How does a small helical protein get a grip on a surface where greasy side chains lie right beside charged ones? It has to cover the first kind without stranding the second, which give up water at a cost. That was the problem posed by this site on bacterial S-adenosylmethionine decarboxylase proenzyme. The structures here are models, and every effect on binding is a prediction drawn from them.

The target: MKTTALHRIAPVRETKRPAEQAPEHGLPTARVAANSPGFFVERNGVRCAGVHLIVDLYGAKRLDDLEFIRQTLIDCVEAAGATLLHVYLHPFEPNGGISGVAVLAESHVSIHTWPEHGYAAVDVFMCGRTKPERCVDVLRNAFTPESIAVEEILRGRTR

The starting binder, 63 residues long: NLDDDEFYKLYYGFKYEARYYKDKGDKSADKILKYLKKLKKSGNKDEKYFEKLKKLFDKLKKK

Predicted structure:
């Protein structure tokens, strides 16, 4: 059994957040079944218009850093193979929370942060031949949360 | 060579690690970020380029 390059090469993170990697479970495996008229993707045997990931980041950092969040959303779009059209972020006072959206040709990525609680709510909704699950890795690397919860919802299902 | 998923995991892992040191004022991180940008633009997925990055970061952590 060959060890994957990820195990051998991945960067050694400074030990400021040592225990969070183990609890992450349940990310679905994307499967693209068809690219025919009236159908976009097939995920776990279900044909749908798109995949919506509901992502909760707990114990996250840098949730009040406007330009850092902007770049993180851009990185999410790039990692997923989506096409960025526009990014809008709105900073709030006094806690520095930020609400915003990246508008894509393939739908959107949105975020709302509560820096005082270390919490961020992220929506990743994408259609087409994108890989929305890659956004989870970007968010983990960027915000270094203590834990992440991910729920997948298939939108526009056909029966 | 790395597949796309492996490449992006390593790429963003190193990018944000370098960003951490840059934000702490370590200017050597700028060189690493520049190297990462060139690597992604090239499309080369040979894992040895990330092995080089790991060695650079190991040196940084000893400071």
């Amino acid at each position: 059994m060959k060890t994957t390059a990820l195990h051998r090469i991945a960067p050694v993170r400074e030990t400021k957040r040592p225990a969070e990697q183990a609890p992450e479970h349940g990310l679905p495996t994307a499967r693209v079944a068809a690219n025919s008229p009236g159908f976009f993707v097939e995920r776990n045997g279900v044909r749908c218009a798109g995949v919506h990931l509901i992502v909760d980041l707990y114990g996250a950092k840098r949730l009040d850093d406007l330009e850092f969040i902007r770049q993180t959303l851009i990185d999410c779009v790039e990692a997923a193979g989506a096409t960025l059209l526009h990014v809008y972020l709105h900073p709030f006072e006094p806690n520095g929370g930020i609400s915003g959206v990246a508008v894509l040709a393939e739908s959107h990525v949105s975020i709302h942060t509560w820096p005082e609680h270390g919490y961020a709510a992220v929506d990743v909704f994408m259609c087409g031949r994108t890989k929305p699950e890659r956004c989870v890795d970007v968010l983990r690397n960027a915000f270094t949360p203590e834990s992440i919860a991910v729920e997948e919802i298939l939108r526009g299902r056909t029966r | 060579n790395l597949d796309d998923d492996e490449f992006y995991k390593l790429y963003y892992g190193f990018k944000y690690e370098a960003r951490y040191y840059k934000d702490k004022g370590d200017k050597s991180a700028d060189k690493i970020l520049k190297y990462l940008k060139k690597l992604k633009k090239s499309g080369n997925k040979d894992e040895k380029y990330f092995e080089k990055l790991k060695k650079l970061f190991d040196k940084l952590k000893k400071k």

The binder laid its first helix across the site, with support from its second and third. A script chose the mutations, and each variant was compared with the running best.

The first round combined F14Y and Y16S, for a large predicted loss. The binder's Phe14 had rested on the target's Ile9 and Pro11. Its Tyr16 had covered the target's Phe68, Val138, Asn141 and Ala142 while hydrogen-bonding to Thr72 and Asp75. Serine is probably too short for that job, though the variant had no reliable placement to inspect.

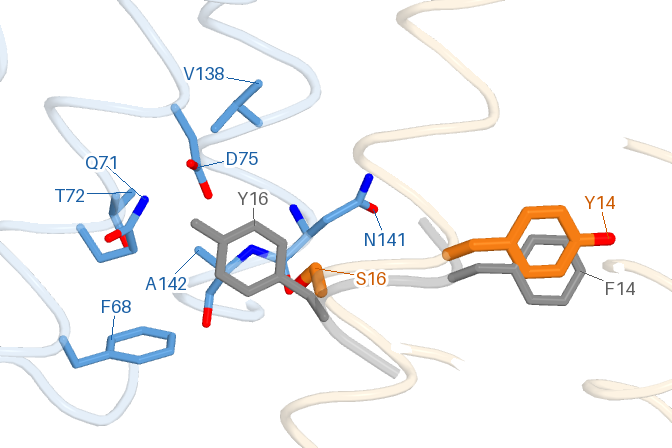
Y16S and F14Y near the target's Phe68, Thr72 and Asp75, with old side chains gray, new ones orange and target residues blue. Only one of the repeated predictions is pictured each time, with dashes for its possible hydrogen bonds; a bond that most other predictions lack is treated as absent in the text.

With E6W and Y16N, the modelled interaction got much weaker. The binder's Glu6 had only grazed the target's Leu6, so suspicion falls on position 16, where asparagine offers hydrogen bonds without a ring's reach or surface.

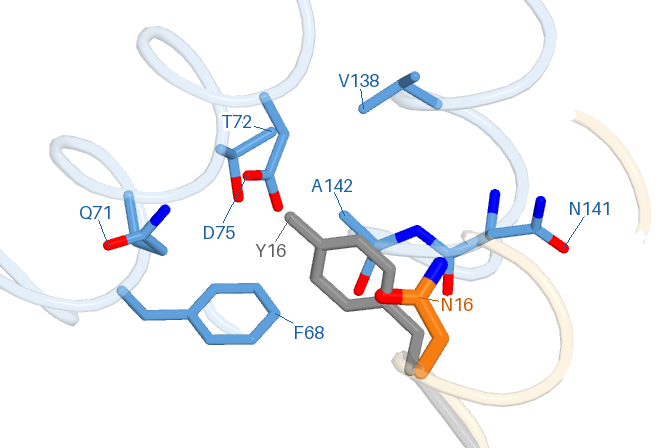
Y16N overlaid on the earlier pose, near the target's Phe68, Thr72 and Asp75.

Y8R with Y21G was computed to be strongly unfavorable. The binder's Tyr8 had lain against the target's Arg134, where another arginine would bring like charges together. Its Tyr21 had no lasting contact, but glycine there could loosen the helix.

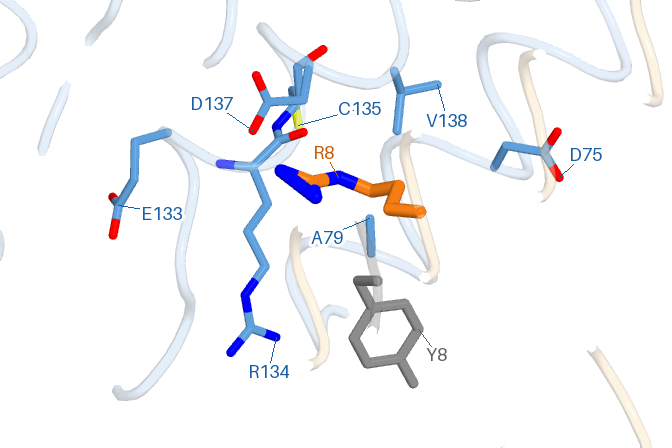
Y8R overlaid on the earlier pose, near the target's Ala79 and Arg134.

Next came G13I and F14E, and predicted affinity decreased sharply. The binder's Gly13 had sat just within reach of the target's Pro11 and Asn141, perhaps with too little room for isoleucine. Glutamate at 14 also put a charge where a ring had covered nonpolar target surface.

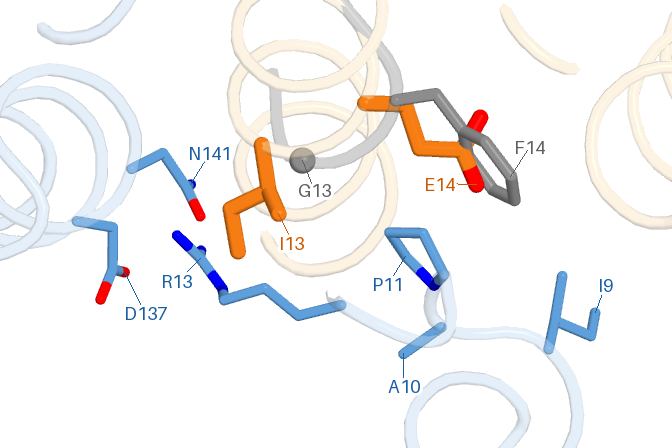
G13I and F14E overlaid on the earlier pose, near the target's Ile9, Pro11 and Asn141.

Pairing Y16F with Y20E gave a large predicted loss. Phenylalanine kept the ring but lacked the hydroxyl that had reached the target's Thr72 and Asp75. Since the binder's Tyr20 had no regular target contact, that hydroxyl is the likelier cause, though the round did not isolate it.

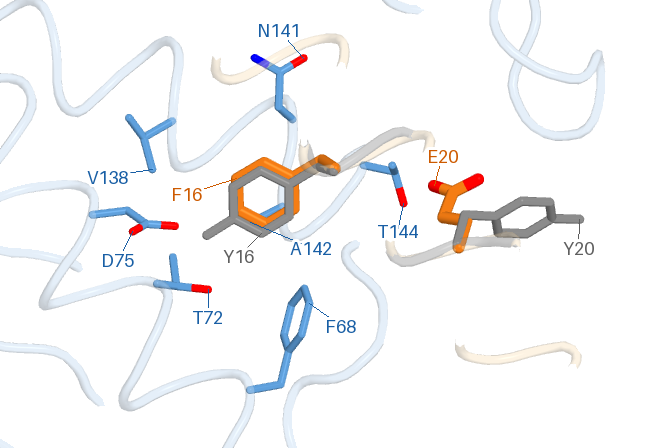
Y16F and Y20E overlaid on the earlier pose, with the target's Phe68, Thr72 and Asp75.

K9E and Y16G together made the modelled interaction far weaker. The binder's Lys9 had leaned on the target's Leu6 and formed a salt bridge with Asp137, which glutamate would repel. Glycine, meanwhile, removed the whole side chain at 16.

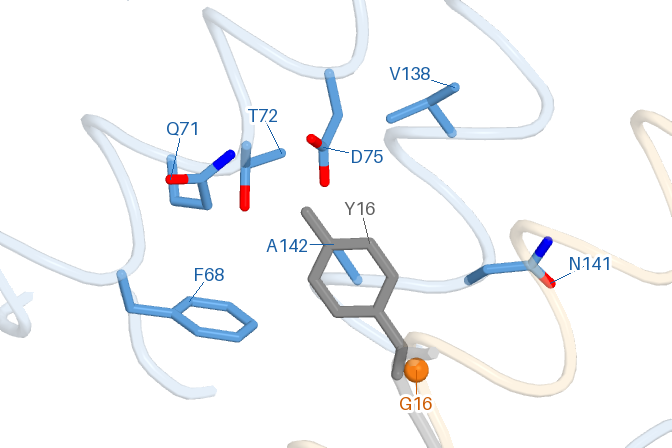
Y16G near the target's Phe68, Asp75 and Val138.

Predicted affinity decreased with E6Q and K9S, though less steeply. Serine could not replace the binder's lysine in its salt bridge to the target's Asp137, and glutamine altered only a marginal contact. As in the preceding rounds, the model found no dependable binding position, so these explanations rest on the old contacts.

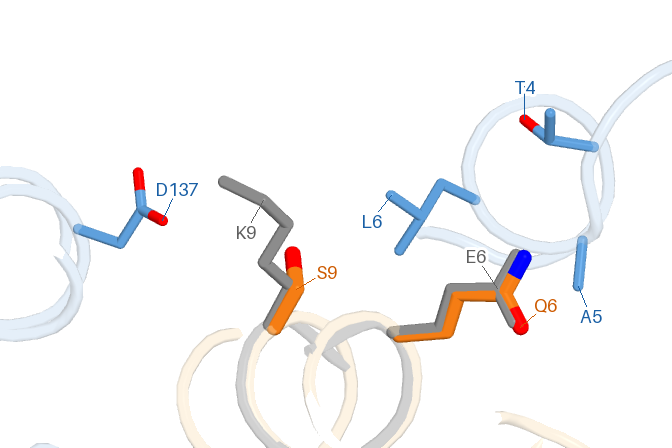
K9S and E6Q overlaid on the earlier pose, near the target's Leu6 and Asp137.

F57L, in the binder's third helix, brought a predicted gain and became the running best. Phe57 had made no consistent target contact, whereas leucine brushed the target's Pro11. Elsewhere, the binder's Tyr21 gained a hydrogen bond to the target's Glu14, and its Lys9 lost packing against Asp137. Leucine may have let the helices settle differently, as the light touch alone explains little.

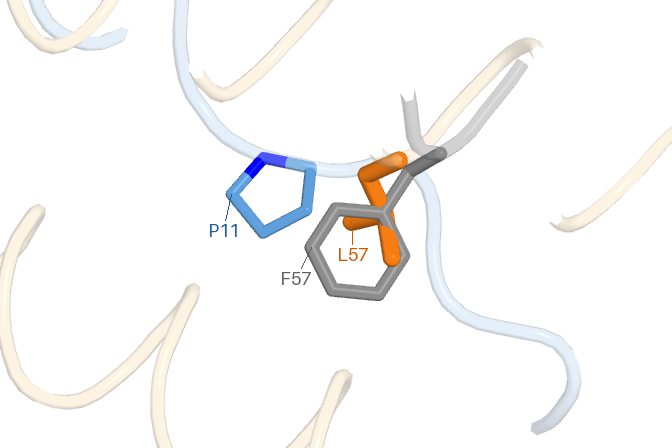
F57L beside the target's Pro11.

The next round, L57A, was computed to be unfavorable, so leucine stayed. The touch on the target's Pro11 vanished and the binder shifted. Its Lys9 and Leu10 came off the target's Leu6, and the salt bridge to Asp137 broke. Position 57 seems to need some bulk to keep the first helix seated.

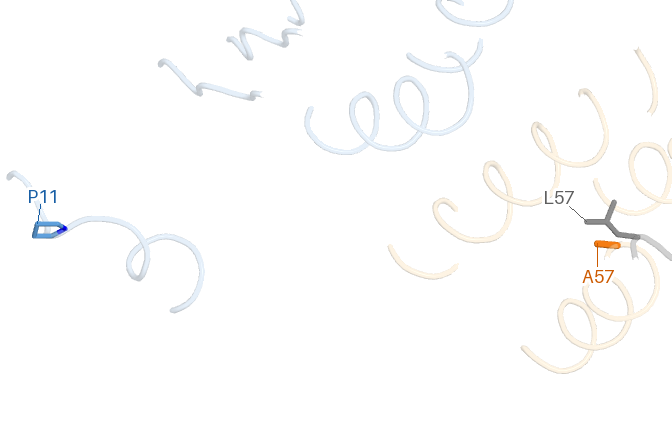
L57A beside the target's Pro11.

A large predicted loss followed L10V and K15S. The binder's Leu10 had nestled against the target's Leu6, Ile9 and Ala10, and valine is shorter and less suited to a helix. Serine also gave up the salt bridge from the binder's Lys15 to the target's Asp75.

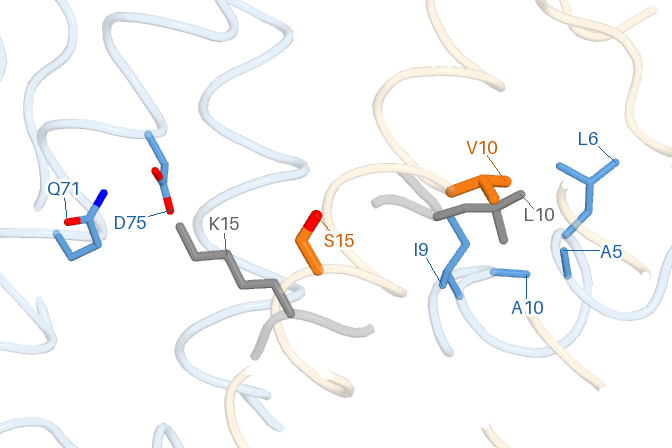
L10V and K15S with the target's Leu6, Ile9, Ala10 and Asp75.

R19H alone made the modelled interaction much weaker, leaving no credible placement. The binder's Arg19 had lain on the target's Phe68, uncomfortably near the positive Arg62. Histidine should have eased that repulsion, so charge does not explain the result. Its rigid, polar ring may simply fit badly there.

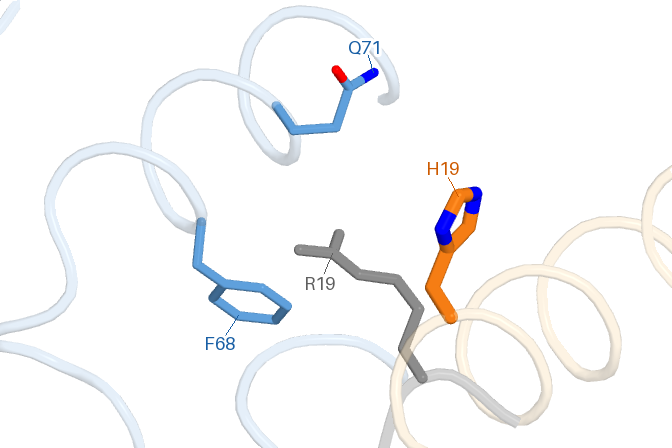
R19H near the target's Phe68 and Gln71.

For Y12N with D23L, predicted affinity fell a long way. The binder's Tyr12 had covered the target's Ala79 and Val138 and hydrogen-bonded to Glu78 and the backbone of Asp75, a span asparagine is unlikely to match. Leucine also erased the salt bridge from the binder's Asp23 to the target's Arg62.

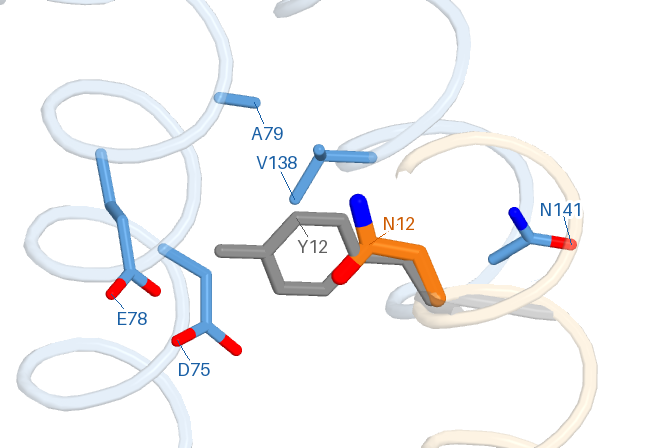
Y12N overlaid on the earlier pose, near the target's Glu78, Ala79 and Val138.

Y8Q and Y12K were computed to be highly unfavorable. Two binder rings that had covered the target's Ala79, Arg134 and Val138 became flexible, polar chains. Lysine might pair with the nearby acids, but it would be a poor substitute for a flat aromatic face.

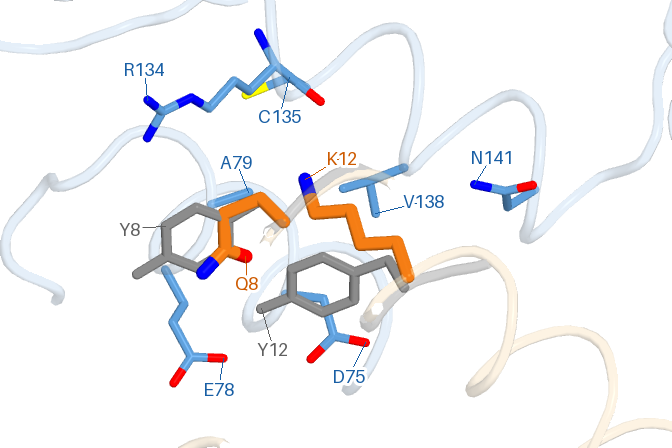
Y12K and Y8Q near the target's Glu78, Ala79, Arg134 and Val138.

The modelled interaction weakened greatly with K15F and F50M. Phenylalanine, like serine before it, could not offer the target's Asp75 a positive partner. The binder's Phe50 had only skimmed the target's Ile9, but replacing it may have disturbed the binder's own core.

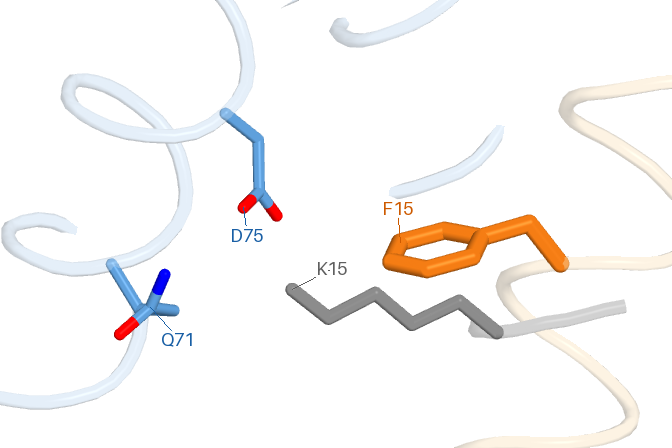
K15F near the target's Gln71 and Asp75.

G13A and R19I produced a large predicted gain and became the running best. The binder's Ala13 packed against the target's Pro11, which glycine had merely brushed. A methyl group may fit where isoleucine was too big, and alanine also favors a helix. The binder's Ile19 touched the target's Phe68 and Arg62 only lightly, but removed the like-charge pairing without histidine's polar ring. Neither mutation was tested alone, so the credit cannot be divided.

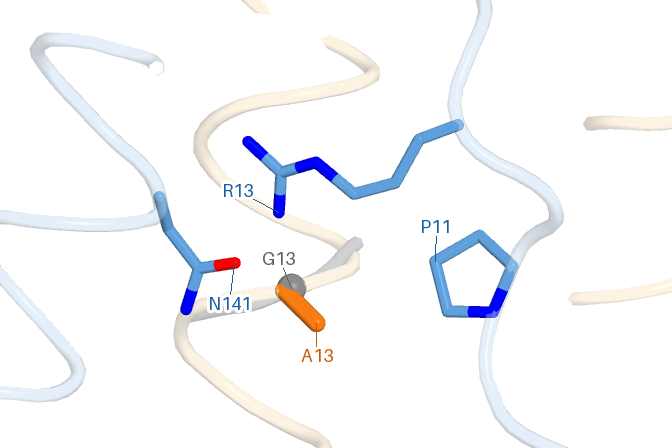
G13A near the target's Pro11, Arg13 and Asn141.

With Y16P, predicted affinity decreased drastically and no convincing complex formed. Proline gave up the packing on the target's Phe68 and the hydrogen bonds to Thr72 and Asp75, and probably kinked the binder's helix as well.

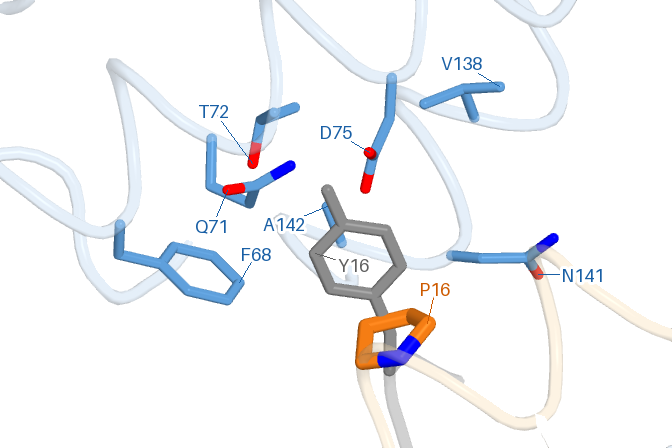
Y16P near the target's Phe68, Thr72 and Asp75.

The best design overall carried G13A, R19I and F57L. It was predicted to bind far more strongly than the start, with a confidently modelled interface.

Its sequence: NLDDDEFYKLYYAFKYEAIYYKDKGDKSADKILKYLKKLKKSGNKDEKYFEKLKKLLDKLKKK

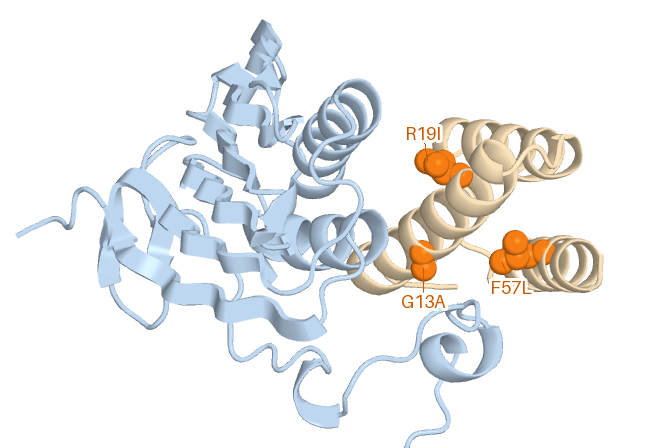
The final complex, with the target pale blue, the binder pale orange and side chains that differ from the start as orange spheres.

For this target, the predictions favor a first helix with tyrosines at binder positions 12 and 16, each combining a broad ring with a hydrogen-bonding tip. The binder's Tyr8 covers the target's Ala79 and Arg134, while its Leu10 and Phe14 cover the nonpolar stretch around the target's Ile9. Around these, the models keep complementary charges, with the binder's Lys9, Lys15 and Asp23 facing the target's Asp137, Asp75 and Arg62. Most of these positions were changed in pairs, so their individual weight is uncertain.

The predictions also favor leucine at binder position 57, and alanine at 13 together with isoleucine at 19. They argue against replacing the interface tyrosines, crowding position 13, putting histidine at 19, trimming 57 to alanine, setting like charges face to face, or introducing glycine or proline into the first helix.